The target was dTDP-4-dehydrorhamnose 3,5-epimerase from Desulfobacterales bacterium CG23_combo_of_CG06-09_8_20_14_all_51_8.

Target sequence: MVEISSRFEFTQLPLSGLYLIRRKRMGDGRGYLERLFCGRELTEAGWNGPIAQINQTYTAKAGTIRGMHFQCSPHAEKKLVICLKGKVFDVAIDIRKDSPTFLKWHGEILAPEYANALLIPEGFAHGFQTLTSDVLMLYCHSEFYAPESEAGIRFNDPGVGVHWPIEVADVSERDKKHPLVGRSS

Starting nanobody, numbered sequentially along the chain: QVQLVESGGGSVQAGGSLRLSCAASGTTLLDFVMGWFRQAPGKEREGVAALNALFGPKYYADSVKGRFTVSLDNAKNTVYLQMNSLKPEDTALYYCAASSDLFDLRPRPENYDYWGQGTQVTVSA

The predicted pose of the binder on its target:
């Protein structure tokens, strides 16, 4: 018998290679099991190879922005981004020079009640705004942290034009100081 | 439009130092990843170092890590390669190049759009 074991639904988003992942929860009145990562199934959405690191962040205040972060090649990374508690507006910016969507962005609301995740390929910058207090985020990274390759784009870069859904309440000093990509001319 | 001019090459004994310069005109360095490449006779051109002038990240080939340093001077629109502890195997024609791909620090020649004419570095035993 062919086993139908897919625990994920994949939606290709308008930016090439960017996927929205929805998890299929299995459960009953006691609760549920959900698969957060599968190295076999996620190849369909472009995740090839192992997880290098898993990180968790806690963010206390609604309206907080973290981002927009990336690592340059050769330490470019894929990320699987999951909201475990609370709700965020999660944003990816295409920074691939040859992409028809270069400097375009896409945002998704991530929350545990949606059982969703954003799978972000290499060549994107990532950030989010918390929409609630007490947010827990989980990240699967395809590459080790490489501080010499780490960079960022300012969250309010007018050349990118991210529309943040609520008033910005807090941003780290580092994230406020990222350069603007549209600064030339 | 973009022109790159290398200078600072020459001859030096092993263990010595040289500083190469690459002056850019027709654009700002901040629009590019600036790369240094070298080519010894009979060999393919190889990447040595790269600098993302806007975002700051740098890359060095394993063969030069700890010995070479890439830097920039925005006021002079010039990138530098400081080469210390030079070895005879560093002997090559050195090129400065610019890539519009601000995401990729890998010094892959096919990703670089503009090239200088090169400056010779010779390291004697």
């Amino acid at each position: 018998m062919v086993e139908i074991s897919s625990r994920f639904e994949f939606t290709q988003l308008p930016l090439s290679g960017l996927y929205l992942i929805r998890r299929k929860r299995m459960g009953d009145g006691r609760g549920y099991l959900e698969r957060l990562f599968c190295g076999r199934e996620l190849t369909e959405a472009g995740w090839n190879g192992p997880i290098a690191q898993i990180n968790q962040t806690y963010t206390a205040k609604a309206g907080t922005i973290r981002g927009m972060h990336f690592q340059c090649s050769p330490h470019a990374e894929k990320k699987l981004v999951i909201c475990l508690k609370g709700k965020v507006f999660d944003v990816a910016i295409d920074i691939r020079k040859d992409s028809p969507t270069f400097l375009k962005w896409h945002g998704e609301i991530l929350a545990p009640e949606y059982a969703n995740a954003l799978l972000i390929p290499e060549g994107f910058a990532h950030g989010f705004q918390t929409l609630t207090s007490d947010v827990l985020m989980l990240y699967c990274h395809s590459e080790f942290y490489a501080p010499e390759s780490e960079a960022g784009i300012r969250f309010n870069d007018p050349g990118v034009g991210v529309h943040w859904p609520i008033e910005v309440a807090d941003v780290s000093e580092r994230d406020k100081k990222h350069p603007l990509v549209g600064r030339s001319s | 439009q973009v022109q790159l001019v290398e200078s600072g090459g020459g001859s030096v004994q092993a263990g010595g130092s040289l500083r190469l310069s690459c002056a850019a005109s027709g654009t700002t360095l901040l629009d590019f990843v600036m790369g240094w490449f070298r080519q010894a006779p009979g060999k393919e051109r190889e990447g040595v170092a790269a600098l993302n002038a806007l975002f700051g990240p740098k890359y060095y080939a394993d063969s030069v890590k700890g010995r070479f340093t890439v830097s920039l001077d925005n006021a002079k629109n010039t990138v530098y390669l400081q080469m210390n502890s030079l070895k005879p195997e560093d002997t090559a024609l050195y090129y400065c190049a610019a890539s519009s791909d601000l995401f990729d620090l890998r010094p892959r020649p096919e990703n670089y759009d503009y090239w200088g004419q090169g400056t010779q570095v010779t390291v004697s035993a």

All structures and binding outcomes here were computed, and none was measured.

## Candidate 1: D31N

The binder's Asp31, in CDR1, formed a salt bridge with target Arg183. With D31N, predicted binding was about the same, so the start remained the working design. Asn31 only grazed Arg183, and the binder's Phe103 shifted its contacts. The charge pair seemed dispensable.

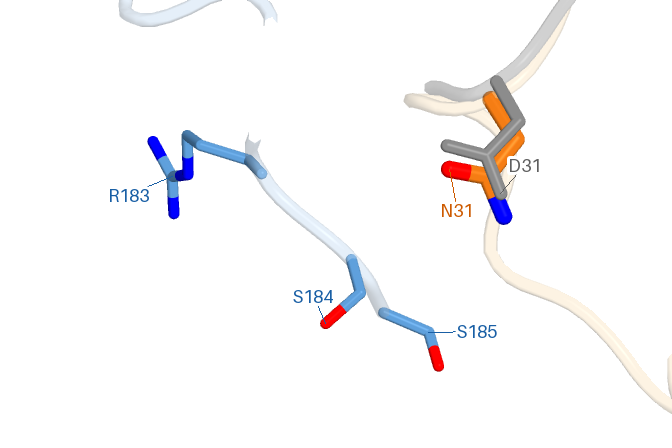
D31N near target Arg183, with the old side chain gray, the new one orange and target residues blue. Each close-up shows one of several predicted models, with close polar atoms joined by dashes; the text follows the consensus of the predictions, so the two can differ.

## Candidate 2: L54I, D104G

The binder's Leu54 (CDR2) rested against target Pro179, and its Asp104 (CDR3) against target Ser73. This candidate was a far poorer predicted binder and could not be placed reliably. Isoleucine's branching or glycine's flexibility may have disturbed a loop.

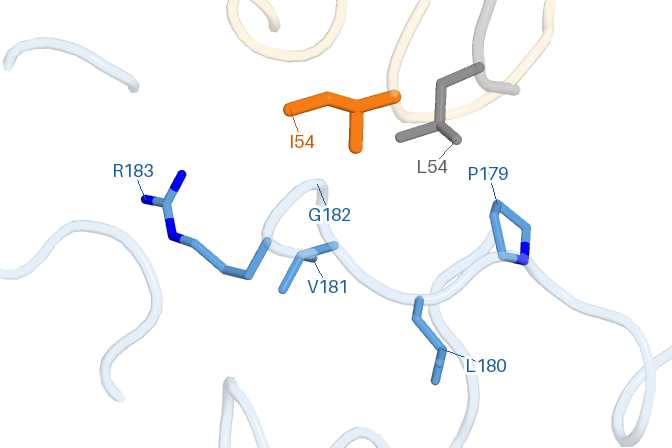
L54I beside target Pro179 through Arg183.

## Candidate 3: L54W, P57T

Binder Leu54 was edited along with Pro57, a CDR2 residue touching target Cys72, Ser149 and Ala151. The pair was predicted to bind far worse, with no dependable docking. Tryptophan may have been too bulky beside target Pro179.

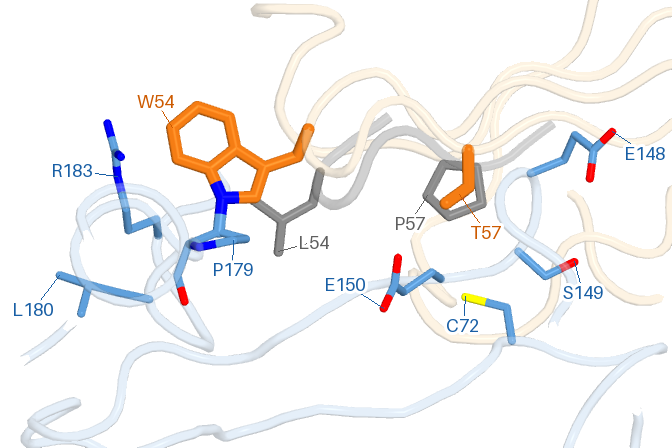
L54W and P57T near target Cys72, Ser149 and Pro179.

## Candidate 4: L30I

The binder's Leu30, in CDR1, only brushed target Arg183. L30I left predicted binding essentially unchanged and was not kept. Ile30 had no lasting target contact, suggesting that the original touch mattered little.

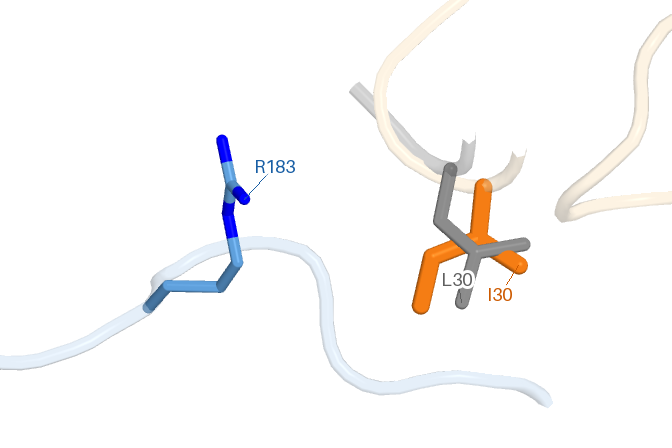
L30I near target Arg183.

## Candidate 5: L30Q, L54D

Polar residues replaced binder Leu30, near target Arg183, and Leu54, against target Pro179. The result was a much poorer predicted binder with an uncertain placement. A charge against proline's nonpolar ring was a plausible cause, though neither edit was tested alone.

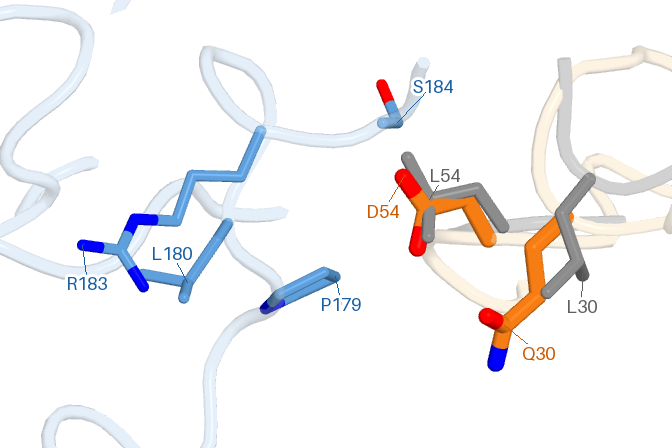
L30Q and L54D near target Pro179 and Arg183.

## Candidate 6: N52S, P57V

In the binder's CDR2, Asn52 had no regular target contact, while Pro57 met target Cys72, Ser149 and Ala151. This candidate was predicted to bind better and became the working design.

Ser52 stayed off the target, and Val57 retained only Ser149. The binder's Phe103 gained target Phe102 and Val181, while its Phe55 lost target Gly152 and Ile153, and the Asp31 salt bridge dropped out. Removing proline's backbone constraint may have let the loops settle differently, but either edit could have been responsible.

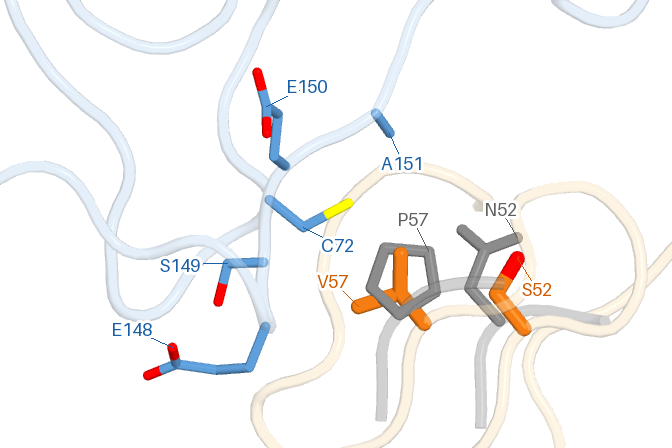
N52S and P57V near target Cys72, Ser149 and Ala151.

## Candidate 7: L30S, F32Y, S100T

Binder Leu30 and Phe32 now sat clear of the target, and Ser100, in CDR3, grazed target Lys97. Predicted binding hardly moved, and the working design stood. Thr100 made a hydrogen bond to Lys97, perhaps too exposed to improve on bonding with water.

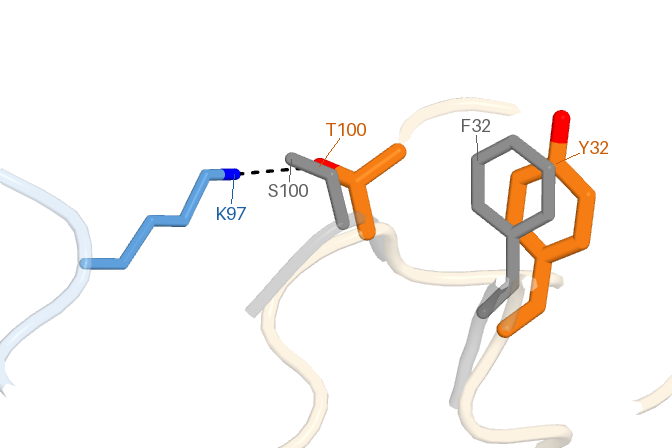
S100T and F32Y with target Lys97.

## Candidate 8: L30K, M34I, L102I

None of the binder's Leu30, Met34 (CDR1) or Leu102 (CDR3) consistently touched the target. The combination was a better predicted binder, and all three edits were carried forward. Only Ile102 reached the target, lightly, at Val181. That hardly explained the gain, which may have come from loop shape or internal packing.

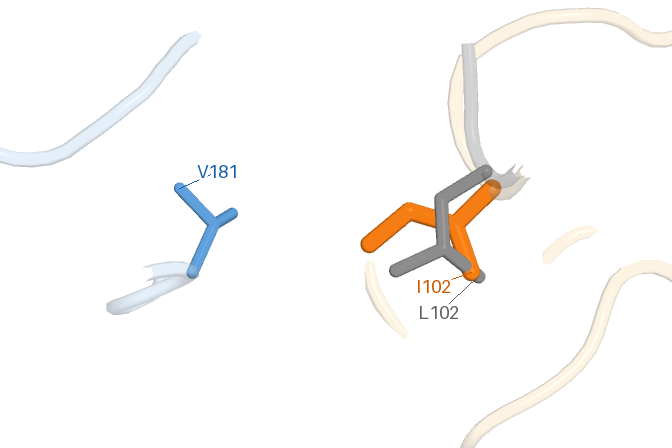
L102I beside target Val181.

## Candidate 9: D101S

The binder's Asp101, in CDR3, lay against target Lys97. With D101S alone, the nanobody was predicted to bind far worse. Ser101 still touched Lys97, so contact was not enough. The negative charge probably mattered beside the positive lysine, even without a modelled salt bridge.

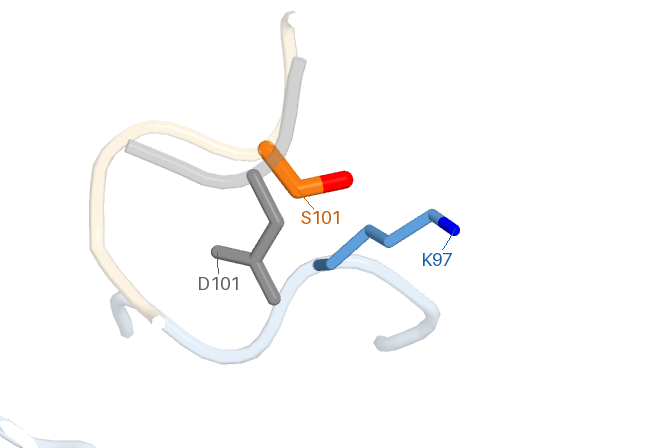
D101S beside target Lys97.

## Candidate 10: V57T

In the working design, binder Val57 now contacted target Cys72 and Ser149. V57T was predicted to bind about equally well and was set aside. Threonine, similar in shape, kept both contacts and added target Glu148, which also formed a backbone hydrogen bond with binder Lys58. The site apparently tolerated a hydroxyl without rewarding it.

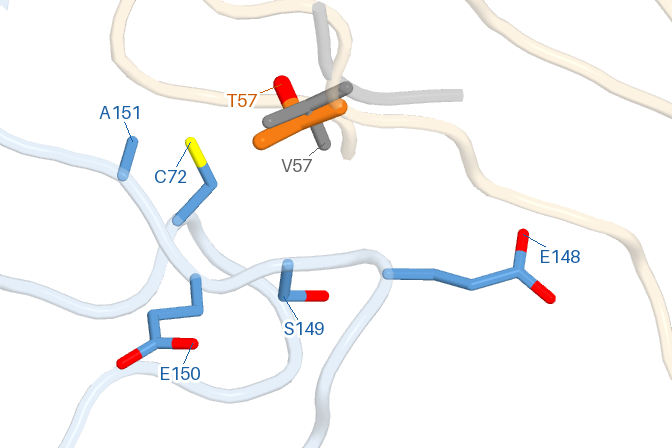
V57T near target Cys72, Glu148 and Ser149.

## Candidate 11: L54V, S100G, D101G

These edits shortened binder Leu54, against target Pro179, and Ser100 and Asp101, beside target Lys97. They gave a far poorer predicted binder. Val54 kept Pro179, but the glycines largely withdrew from Lys97. A new salt bridge from binder Asp113 to that lysine did not compensate, perhaps because the charge had to sit at 101 or the loop had loosened.

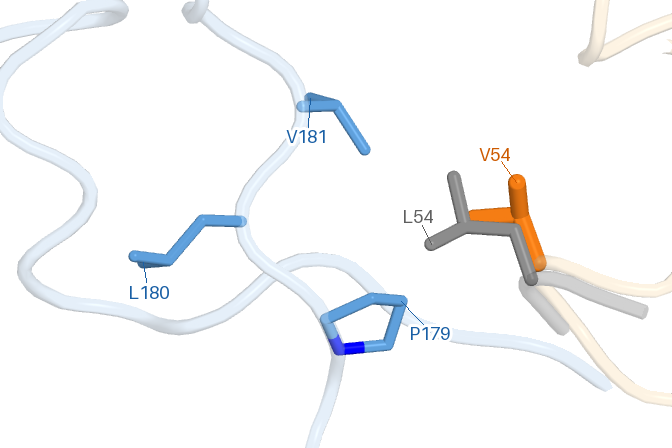
L54V beside target Pro179, Leu180 and Val181.

## Candidate 12: P107L

The binder's Pro107, in CDR3, had no stable target contact. P107L was predicted to bind better and joined the working design. Leu107 did not engage the target either, so contacts gave no explanation. Freeing the backbone may have helped the preceding residues fit.

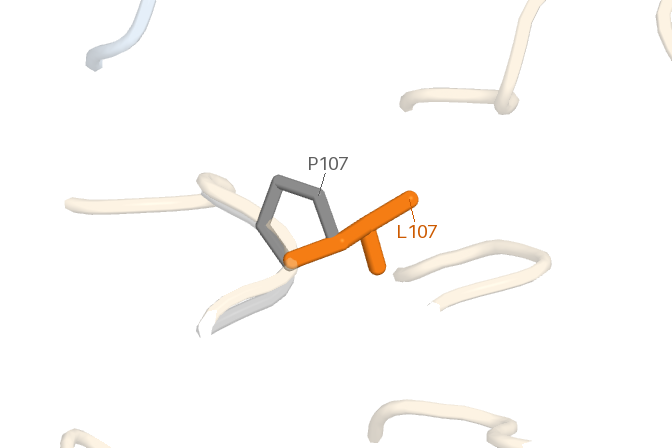
P107L, with no target residue close enough to draw.

## Candidate 13: D31N, F32Y, D101N

Binder Asp31 was again paired with target Arg183, Phe32 was off the target, and Asp101 met target Lys97. This candidate was a much poorer predicted binder. Asn31 lost Arg183, while Asn101 stayed against Lys97. Since D31N and F32Y had appeared in neutral candidates, losing the charge at 101 was the likeliest cause.

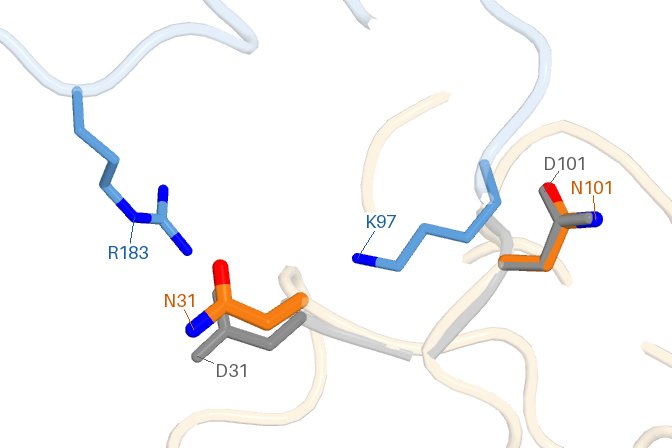
D31N and D101N with target Arg183 and Lys97.

## Candidate 14: D101N, I102L, F103Y

In the binder's CDR3, Asp101 touched target Lys97 and Ile102 skimmed target Val181. Phe103 nestled against target Phe70, Ile95 and Phe102, with a backbone hydrogen bond to Ser73. The edited nanobody was predicted to bind far worse. Leu102 lost its contact, and Tyr103 lost target Phe102. A hydroxyl may have suited this nonpolar patch poorly, but the uncharged Asn101 could have explained the drop by itself.

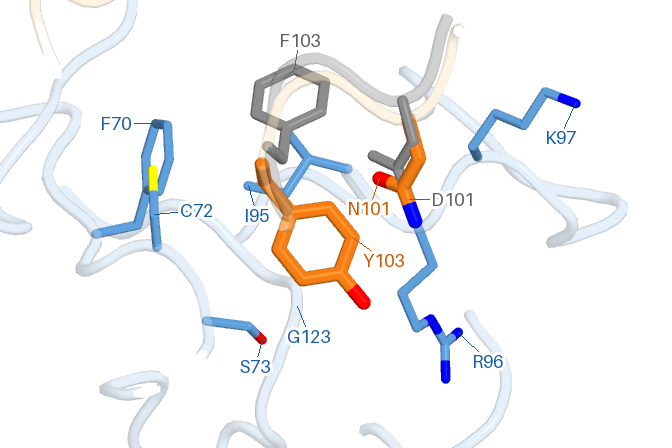
D101N and F103Y near target Phe70, Ser73, Ile95 and Lys97.

## Candidate 15: D31F, Y59F, I102V

Binder Asp31 paired with target Arg183, Tyr59 (CDR2) leaned on target Pro74, and Ile102 brushed target Val181. The candidate was a poorer predicted binder. Phe31 lay against Arg183 without a charge pair, Phe59 kept Pro74, and Val102 grazed target Cys72 instead. Several small losses may have added up.

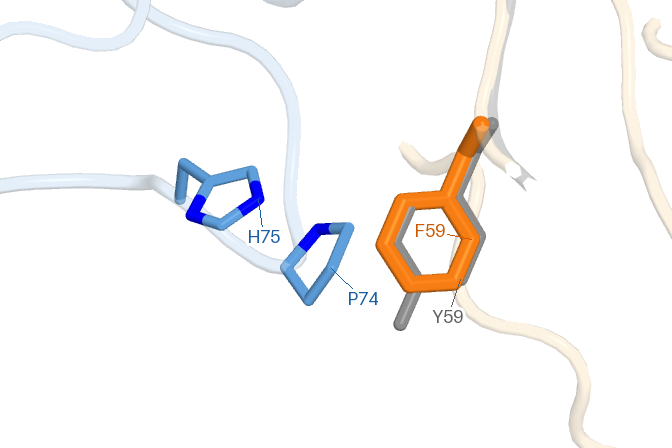
Y59F beside target Pro74 and His75.

## Candidate 16: Y59W, I102Q, F103L

The edits replaced binder Tyr59 on target Pro74, Ile102 near target Val181, and Phe103 in the nonpolar patch. Together they were predicted to bind much worse. Trp59 kept Pro74, and Gln102 skimmed target Cys72. Leu103 traded target Phe102 for Arg96 and Gly123, while binder Asp101 lost target Lys97. Without the aromatic ring, CDR3 may have shifted, though no edit was isolated.

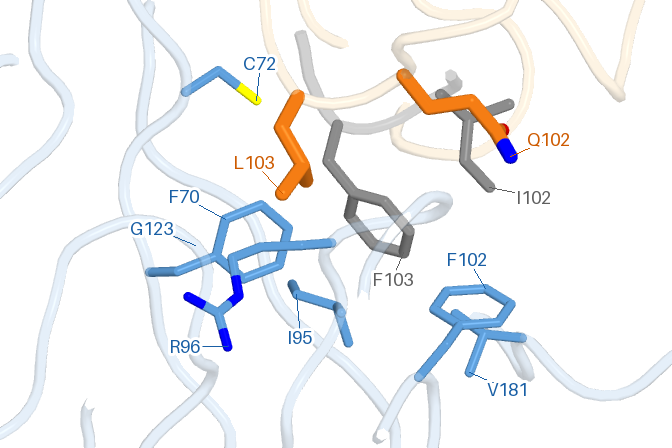
I102Q and F103L near target Phe70, Cys72, Ile95 and Phe102.

## Candidate 17: K58Y, Y59F, R106L

Binder Lys58 (CDR2) lightly touched target Glu148, Tyr59 met target Pro74, and Arg106 (CDR3) lay along target Ser73 and Pro74. A far poorer predicted binder resulted. The new residues kept those partners, and Tyr58 pressed more firmly on Glu148. However, target Ser73 lost its backbone bond to binder Phe103 and its contact with Asp104, suggesting that CDR3 had slipped.

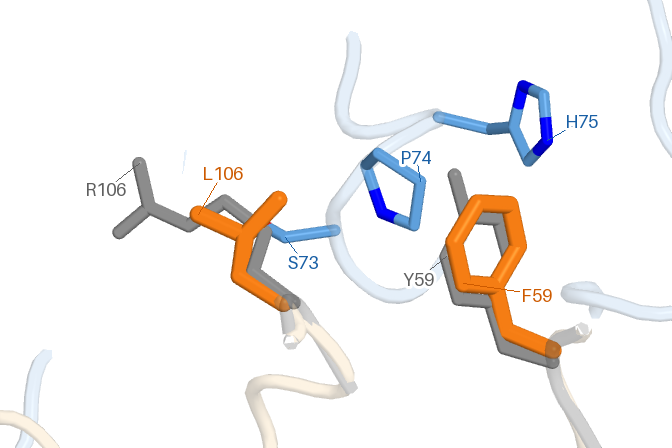
R106L and Y59F beside target Ser73, Pro74 and His75.

## Candidate 18: F55Y, Y59F, D104N

The binder's Phe55, in CDR2, sat among target Phe70, Ala151, Pro179 and Val181, while Tyr59 touched target Pro74 and Asp104 touched target Ser73. This candidate was predicted to bind far worse and had no trustworthy placement. Burying a hydroxyl at 55 may have been costly, but the other edits remained suspects too.

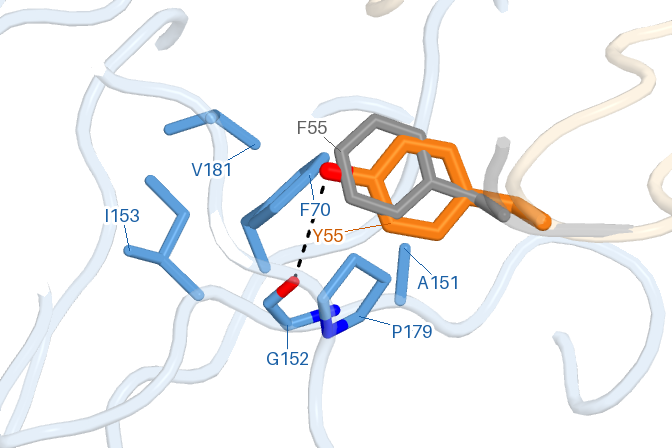
F55Y among target Phe70, Ala151, Pro179 and Val181.

## The overall best design

Candidate 12, carrying L30K, M34I, N52S, P57V, L102I and P107L, was a far better predicted binder than the start, with a confidently modelled interface.

Final sequence: QVQLVESGGGSVQAGGSLRLSCAASGTTLKDFVIGWFRQAPGKEREGVAALSALFGVKYYADSVKGRFTVSLDNAKNTVYLQMNSLKPEDTALYYCAASSDIFDLRLRPENYDYWGQGTQVTVSA

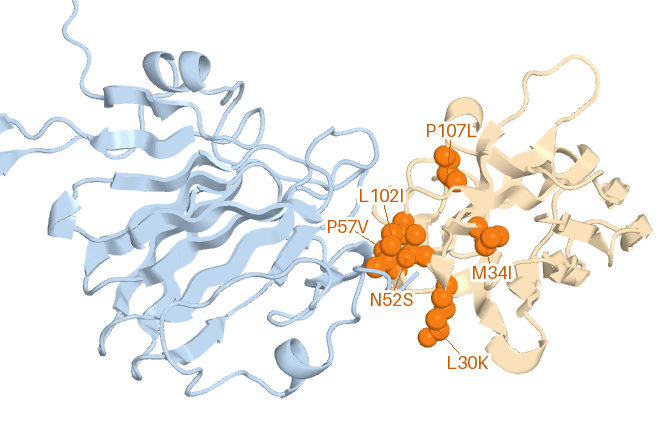
The final complex, with the target pale blue, the binder pale orange and side chains that differ from the start as orange spheres.

## What the target wants

The predictions favored keeping a nonpolar core: binder Phe55 against target Phe70, Ala151, Pro179 and Val181, binder Phe103 against target Phe70, Ile95 and Phe102, and binder Leu54 on target Pro179. Binder Phe103 and Leu105 also held target Ser73 through backbone hydrogen bonds, flanked by Asp104 and Arg106, with Tyr59 on target Pro74. Edits at 54, 55, 59, 103, 104 and 106 always fared worse, although only combinations were tested.

The clearest side-chain preference was for a negative charge at binder position 101, beside target Lys97. Binder position 57 accepted a small branched residue, valine or threonine, while position 30 was permissive and the Asp31 salt bridge appeared optional.

The predicted gains came from edits at or beyond the edge of the interface, including the replacement of the prolines at 57 and 107. The predictions favored refining those supporting positions, and avoiding a neutral residue at 101, polar groups in the core, or anything that loosened the backbone's hold on target Ser73.